# Reading an antibody interface with a FeoA domain protein

The target is a FeoA domain protein from Planctomycetota: MSHELMPLHCLPPGHAGHVSQIMGSSDHVHRLEELGLRQGVMVEMVQSGTPCIIRLHGGKLCFRENEALSVLVTLGELV

The starting antibody Fv, numbered sequentially along each chain, is: VH: QVQLVQSGAEVKKPGASVKVSCKAFGYTFTSGLIHWVRQAPGQGLEWVGWILPGYGETNYAQKFQGRVTMTRDTSISTAYMELSRLRSDDTAVYYCARLTGKGIYFDIWGQGTMVTVSS VL: DIQMTQSPSSVSASVGDRVTIACRASESVGTYLNWYQQRPGKAPQLLIYAASSLESGVPSRFSGSGSGTDFTLTINSLQPEDFATYYCQQQRYTPLTFGGGTKLEIK

Computed backbone of the complex, before any changes:
């Protein structure tokens, strides 16, 4: 069924989503994947805004400006 | 029936702008990305960019940055692509395509809009 | 940008033949590789996603394989409706890029 798709930086605090896709350049995607952020991974929004802070696998990532625009997440059912 | 229906063919002179529309039917317009892909006559496919309809976020291929603008009107489930300062090498069929919520592939394509740029 | 190279650029074959089309990425795209079929005057249609997964409604004579940089589309026993142009497309990095296409013609 269809899933609501949103930019990562729009995920409300305290909510979790699954990374649906990362739409970025090779260098940008490599950096995010090295930190554990890749398709299918569950992330939790800790602090929205600029900067935004997310949690995954026992760690936190901090994003600034347009860094999070390339990361799209889905709320709801796990796929 | 899920489909994307595009506006009709356009003939433009160099330097003009064109705005192509893509209306969605049969699914929740905000549930997936709309991508734009073009194909020059006799050539392969080239990605132009995407828009996330629910939030209006966009991402453009660098080659088109500064000349393309993608917008949408969620009240009529329609995405738009505007390309400015047209050149003869912009002559192509322009397709809109839905990227599924899984984010993996283009499952629904519009029928294409031929844009011809000639002096 | 990820360059996608398809070979051959065209192939001539008969109904019933087995055809193999290759696609090579300039750097690893994992399994984020799709195959599309395009008939003349029509929009592309998805055949294979995630390198090897068959789209719903696509005949089982189509198959895809590979990962990383080297991918193959195979058609086992060509049918008249299979004469078209085939494109690979990487979905891992922007800009999203397509192979140059392989035109499959009747012999």
């Amino acid at each position: 069924m269809s899933h609501e798709l949103m930019p990562l930086h729009c995920l409300p605090p305290g909510h979790a989503g699954h990374v649906s896709q990362i739409m970025g350049s090779s260098d940008h995607v490599h950096r995010l994947e090295e930190l554990g952020l890749r398709q299918g991974v569950m992330v939790e929004m800790v602090q929205s805004g600029t900067p935004c802070i997310i949690r995954l696998h026992g760690g936190k990532l901090c994003f600034r400006e347009n860094e999070a625009l390339s990361v799209l997440v889905t709320l709801g059912e796990l796929v | 029936q899920v489909q994307l229906v595009q506006s009709g063919a356009e003939v433009k002179k160099p330097g003009a702008s064109v705005k192509v529309s893509c209306k969605a039917f049969g699914y929740t317009f905000t549930s997936g990305l709309i991508h734009w892909v073009r194909q020059a006559p006799g050539q392969g496919l080239e990605w132009v960019g995407w828009i996330l309809p629910g939030y209006g976020e966009t991402n453009y291929a660098q080659k088109f940055q500064g000349r393309v603008t993608m917008t949408r009107d969620t009240s009529i489930s329609t995405a738009y692509m505007e390309l400015s300062r047209l050149r003869s090498d912009d002559t192509a069929v322009y397709y809109c395509a839905r990227l599924t919520g899984k984010g993996i592939y283009f499952d629904i394509w519009g029928q294409g809009t031929m844009v011809t740029v000639s002096s | 940008d990820i360059q996608m190279t398809q070979s051959p650029s065209s192939v001539s074959a008969s109904v019933g033949d087995r055809v193999t089309i290759a696609c090579r990425a300039s750097e690893s795209v994992g399994t984020y590789l799709n195959w599309y079929q395009q008939r003349p005057g029509k929009a592309p249609q998805l055949l294979i996603y995630a390198a090897s997964s068959l789209e719903s409604g696509v005949p089982s004579r189509f198959s895809g394989s590979g990962s990383g940089t080297d991918f193959t589309l195979t058609i086992n026993s060509l049918q008249p409706e299979d004469f078209a142009t085939y494109y690979c497309q990487q979905q891992r990095y922007t800009p999203l890029t397509f192979g140059g296409g392989t035109k499959l013609e009747i012999k």

Nothing here was measured at the bench; every structure and outcome comes from a structure prediction model.

## CDR-L1 and CDR-H2

The first mutant carries light Y32→K, at a tyrosine that hydrogen-bonds to target Q39. Predicted binding is stronger, and this becomes the current lead. Lysine keeps the bond, while backbone bonds from heavy G101 and K102 to target S20 and Q39 disappear, as does the contact between light L96 and target M23. These contacts do not explain the gain.

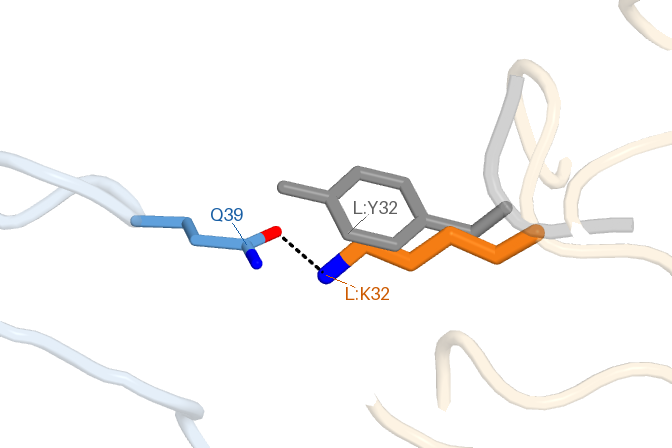
Light Y32→K beside target Q39, with the old side chain in gray, the new one in orange and target residues in blue. Throughout, dashed lines are the polar contacts of just the one model drawn; a bond that most other predictions lack is treated as absent in the text.

Next, heavy Y55→V is paired with light E27→R. The tyrosine lies against target M6, P7 and C10, and the glutamate hydrogen-bonds to target S26. The pair ranks far lower than the current lead, and the model cannot place the antibody reliably. Losing the broad ring or reversing the charge could each be responsible.

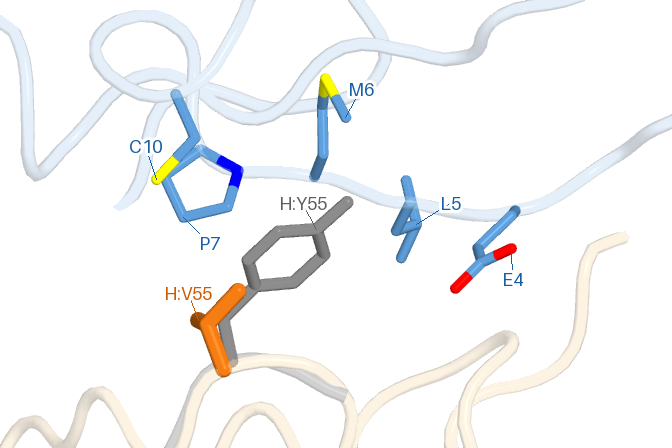
Heavy Y55→V, laid onto the earlier design's pose, near target E4, L5, M6, P7 and C10.

Heavy E57→D shortens a side chain that rests on target P7 and hydrogen-bonds to target H9. The replacement is expected to hurt badly. No dependable pose emerges, but since the charge is unchanged, glutamate's extra reach probably matters.

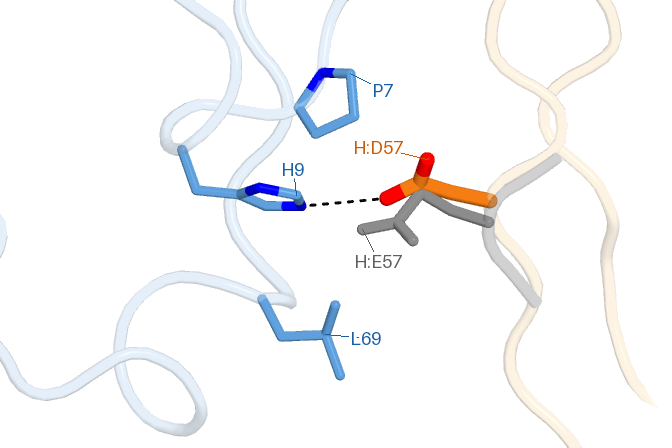
Heavy E57→D with target P7, H9 and L69.

## CDR-H3, CDR-L3 and the target's N-terminal stretch

Heavy I104→D comes together with light T94→N. The isoleucine has no consistent target contact, while the threonine touches target M23 and bonds to the backbone of target G24 through both its backbone and its side chain. The mutant ranks higher, and both replacements are carried forward.

Asparagine keeps the backbone pairing and touches both residues, but loses the side-chain bond. The aspartate finds no steady partner. Elsewhere, heavy L33 reaches target M23 and heavy Y55 bonds to target E4. This mutant alone cannot say which replacement helps.

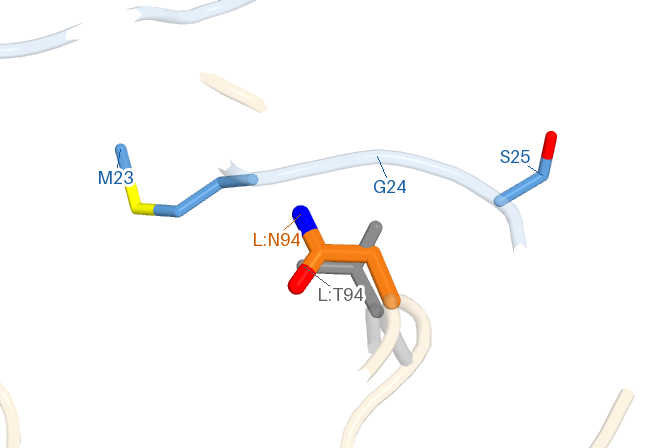
Light T94→N beside target M23, G24 and S25.

Heavy L52→V trims a leucine that sits against target L5 and P7. Predicted binding is much weaker. Valine touches target L72 instead, heavy L33 trades target M23 for L5, and heavy Y55 loses its bond to target E4. The shorter side chain seems unable to fill the space beside the target's N-terminal strand.

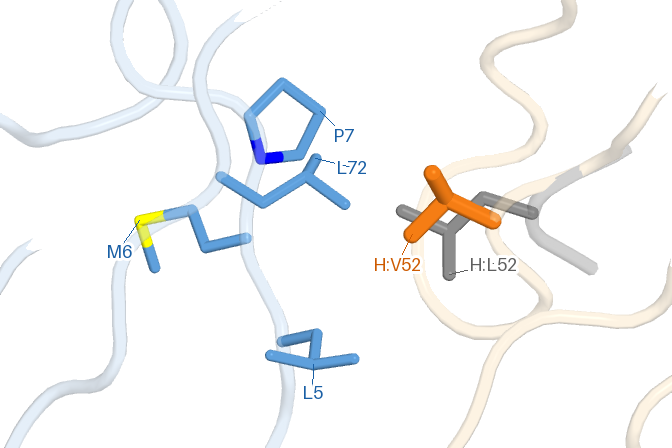
Heavy L52→V among target L5, M6, P7 and L72.

Another mutant combines heavy E57→M, at the contact with target P7 and H9, and light R92→Y, at a salt bridge to target E33. It is a far poorer predicted binder. The pose shifts, and light N94 loses its backbone pairing with target G24. Methionine lies against target P7, M23 and L72 with no bond to H9, while tyrosine hydrogen-bonds to target E33 and engages target Q39. The new contacts apparently cannot stand in for those of the charged residues, though the two effects are not separated.

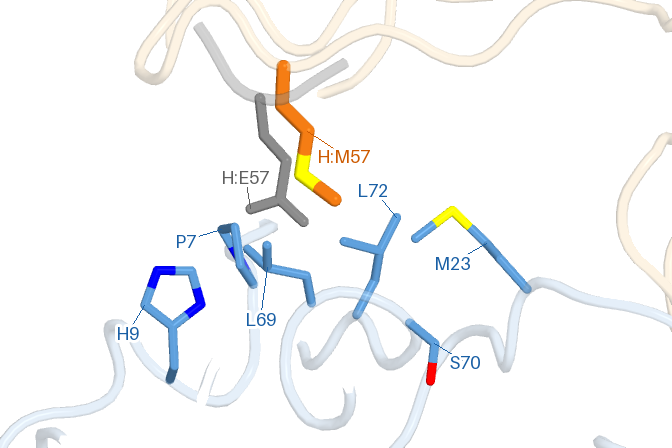
Heavy E57→M with target P7, H9, M23, L69, S70 and L72.

Heavy Y55→Q replaces the tyrosine that covers target M6, P7 and C10 and bonds to target E4. It ranks much lower. Glutamine keeps all of these partners except C10, but neighboring heavy E57 lets go of target P7 and H9. The ring may both cover this patch and help position its neighbor.

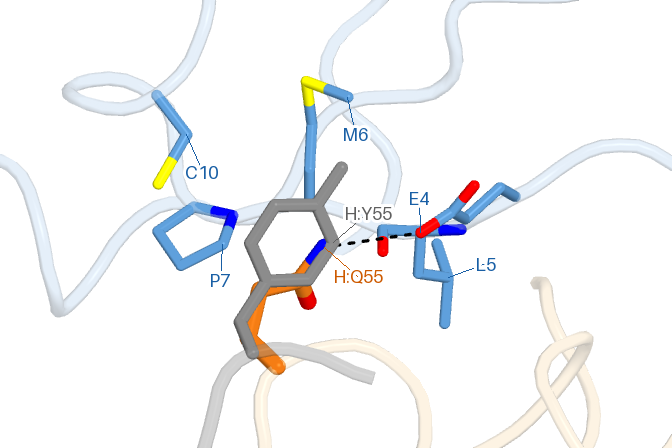
Heavy Y55→Q near target E4, M6, P7 and C10.

The same tyrosine changes in heavy Y55→F, joined by light N94→D at the contact with target M23 and G24. Together they are expected to hurt. Phenylalanine preserves the packing but has no hydroxyl to offer target E4. Aspartate holds target G24 and loses M23. Either the missing hydroxyl or a new charge beside a methionine could account for the drop.

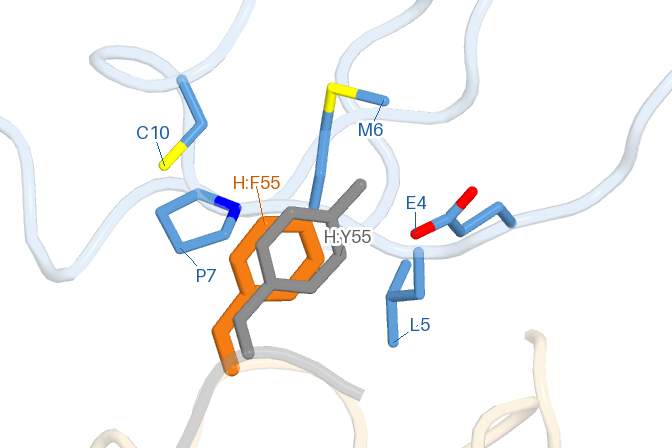
Heavy Y55→F alongside target E4, M6, P7 and C10.

## CDR-L3 along the target's loop and helix

Light N94→T restores the starting residue where asparagine touches target M23 and pairs with the backbone of target G24. Predicted binding is stronger, making this the current lead. Threonine's hydroxyl again bonds to the G24 backbone, a plausible source of the gain. Only heavy D104 now separates this design from the first mutant, so the aspartate appears helpful in its own right.

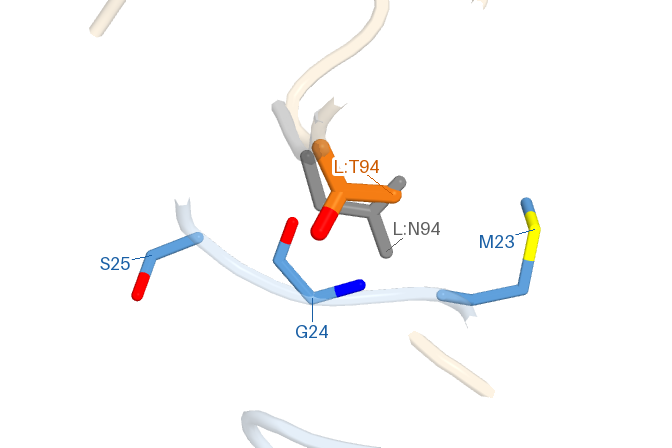
Light N94→T beside target M23, G24 and S25.

Light L96→F enlarges a residue that has no lasting target contact in the current lead. The mutant ranks lower. The ring reaches target M23, heavy L33 meets target L5, and the backbone of light Q91 bonds to target Q21. These added contacts leave the decline unexplained.

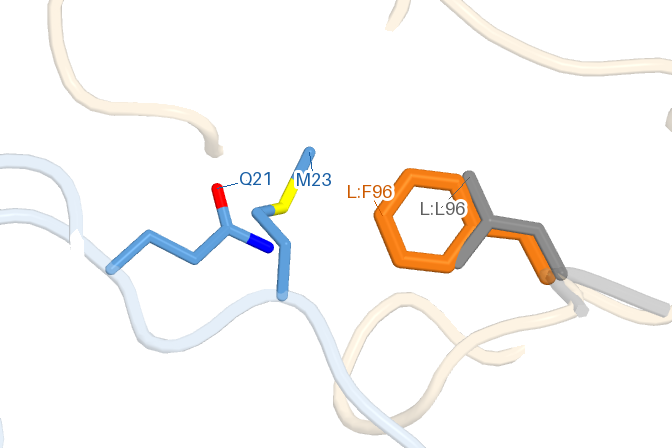
Light L96→F with target Q21 and M23.

Light R92→L and light Y93→D alter adjacent residues. The arginine pairs with target E33, while the tyrosine lies across target S25, S26 and V29 and bonds to target H30. Predicted binding is far weaker, and the model settles on no trustworthy arrangement. Removing a positive charge and adding a negative one near target E33 is probably unfavorable, as is losing the ring.

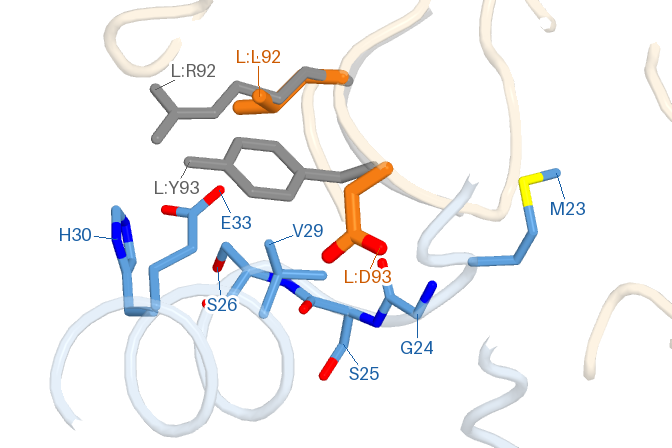
Light Y93→D and R92→L, laid onto the earlier design's pose, near target S25, S26, V29, H30 and E33.

Light Y93→F removes only the hydroxyl from that tyrosine, which bonds to target H30. The ranking is essentially unchanged, and the current lead keeps tyrosine. Phenylalanine covers target S25, S26, V29 and H30, suggesting that the ring matters more than the hydrogen bond.

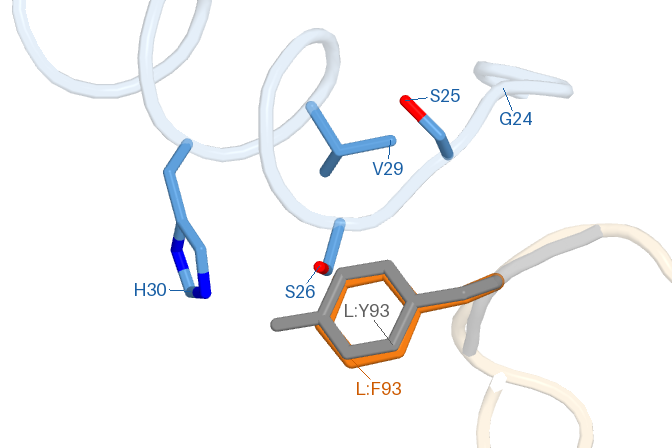
Light Y93→F against target S25, S26, V29 and H30.

## The target's strands and flanking helices

Heavy L33→I, at a contact with target L72, is combined with heavy Y55→F, whose ring now rests on target E4, M6, P7 and C10. The result is a poorer predicted binder. Isoleucine adds target L5 and phenylalanine keeps the same neighbors, so the contacts offer no clear cause. Both mutants containing heavy F55 fall behind, which hints at a preference for tyrosine, but neither isolates it.

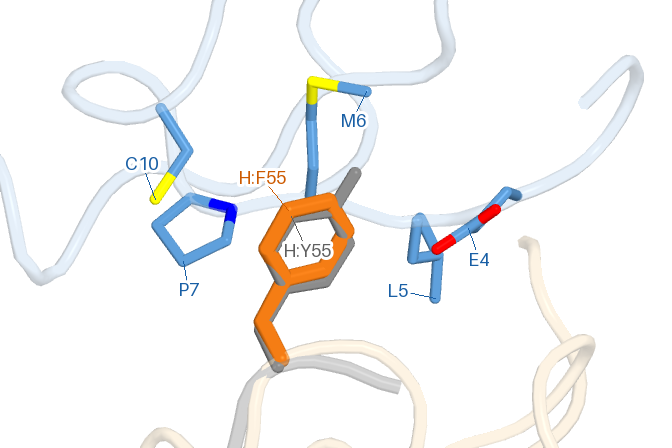
Heavy Y55→F with target E4, L5, M6, P7 and C10.

Heavy L99→Q is paired with light L96→F. The heavy-chain leucine only grazes target Q21, and the light-chain leucine has no stable target partner. This mutant is a better predicted binder and becomes the current lead.

Glutamine hydrogen-bonds to target Q21, and phenylalanine meets target M23. Heavy S31 also touches target E4 and pairs backbones with target L5, which heavy L33 now contacts too. Because light F96 alone ranks lower in the same background, heavy Q99 makes the difference, probably by giving a polar target residue a polar partner. Whether the phenylalanine helps in its company is untested.

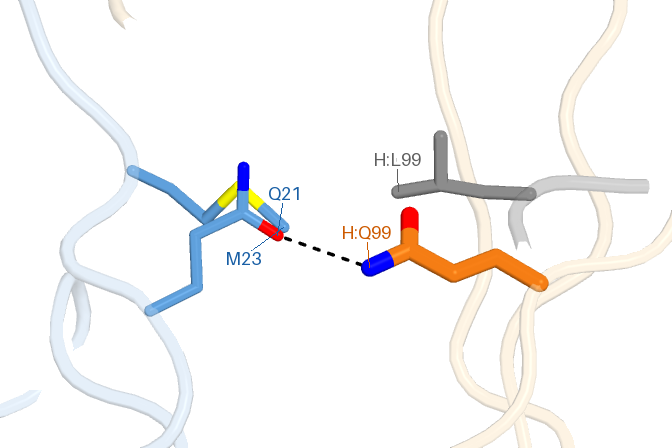
Heavy L99→Q near target Q21 and M23.

Heavy W50→F changes a ring resting on target M23, and light E27→Y changes the hydrogen-bond partner of target S26. Predicted binding stays about level, and neither is kept. The smaller ring still touches target M23, the tyrosine leans on target H30, and heavy L52 loses target L5. Both positions may be tolerant, or their effects may cancel.

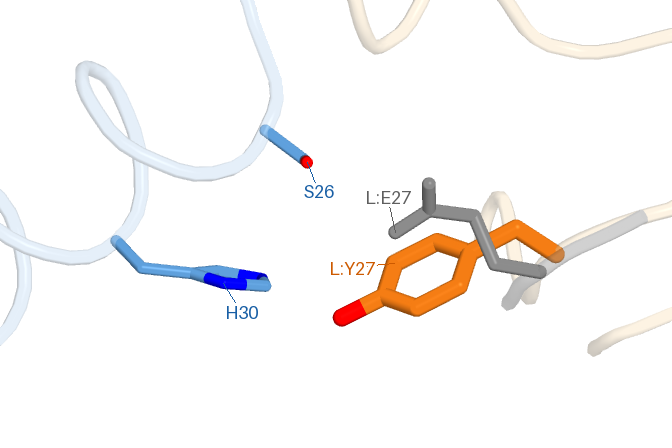
Light E27→Y beside target S26 and H30.

Heavy Y55→R and light R92→G replace the ring over target M6, P7 and C10 and the salt-bridge partner of target E33. The pair is expected to hurt. The new arginine retains only target C10, and glycine merely brushes target I22 and V29. Hydrogen bonds to target H9, Q39 and H30 also vanish, suggesting a loosening that spreads beyond the replaced residues.

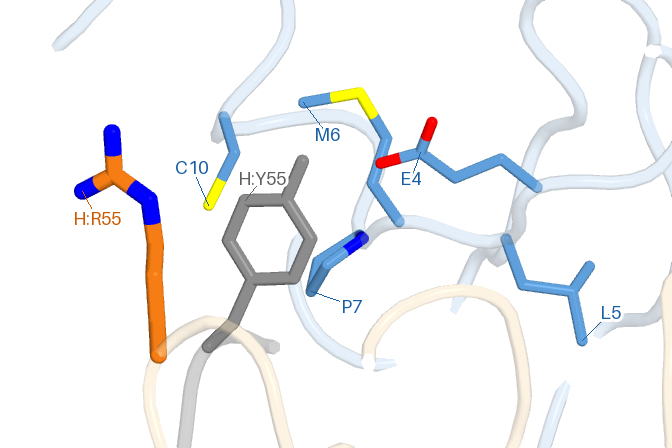
Heavy Y55→R near target E4, M6, P7 and C10.

## The whole interface

The best design overall carries light Y32→K, light L96→F, heavy L99→Q and heavy I104→D, and its predicted binding is far stronger than that of the start.

Its sequence is: VH: QVQLVQSGAEVKKPGASVKVSCKAFGYTFTSGLIHWVRQAPGQGLEWVGWILPGYGETNYAQKFQGRVTMTRDTSISTAYMELSRLRSDDTAVYYCARQTGKGDYFDIWGQGTMVTVSS VL: DIQMTQSPSSVSASVGDRVTIACRASESVGTKLNWYQQRPGKAPQLLIYAASSLESGVPSRFSGSGSGTDFTLTINSLQPEDFATYYCQQQRYTPFTFGGGTKLEIK

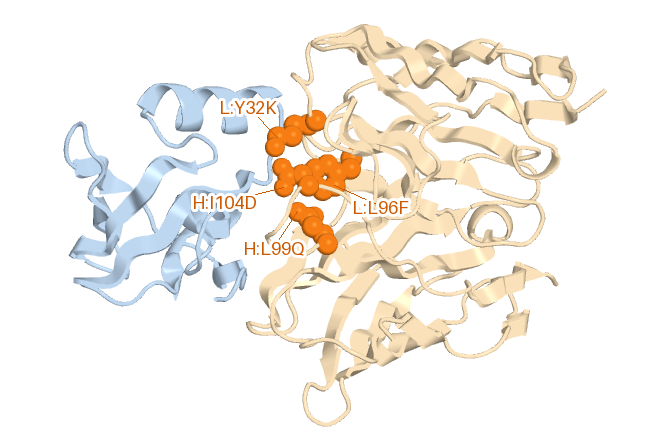
The final complex, with the target in pale blue, the binder in pale orange and side chains that differ from the start as orange spheres.

Along target L5 to C10, the predictions favor side chains with enough reach: leucine at heavy 52, tyrosine at heavy 55 and glutamate at heavy 57. Along target M23 to E33, they favor threonine at light 94 to bond with the loop backbone. They also point to an aromatic ring at light 93 and arginine at light 92 facing target E33, although the ring and the charge are only ever removed in double mutants.

Polar residues are preferred elsewhere: lysine at light 32 for target Q39, and glutamine at heavy 99 and aspartate at heavy 104, which both meet target Q21 in the final model. Heavy L33 and W50 supply nonpolar cover for target L72 and M23, with some apparent freedom in ring size at heavy 50.

The predictions argue against shortening heavy 52 or 57, removing the ring at heavy 55, giving up the salt bridge, or enlarging light 96 to phenylalanine on its own. Extra contact alone does not ensure a better predicted binder to this target.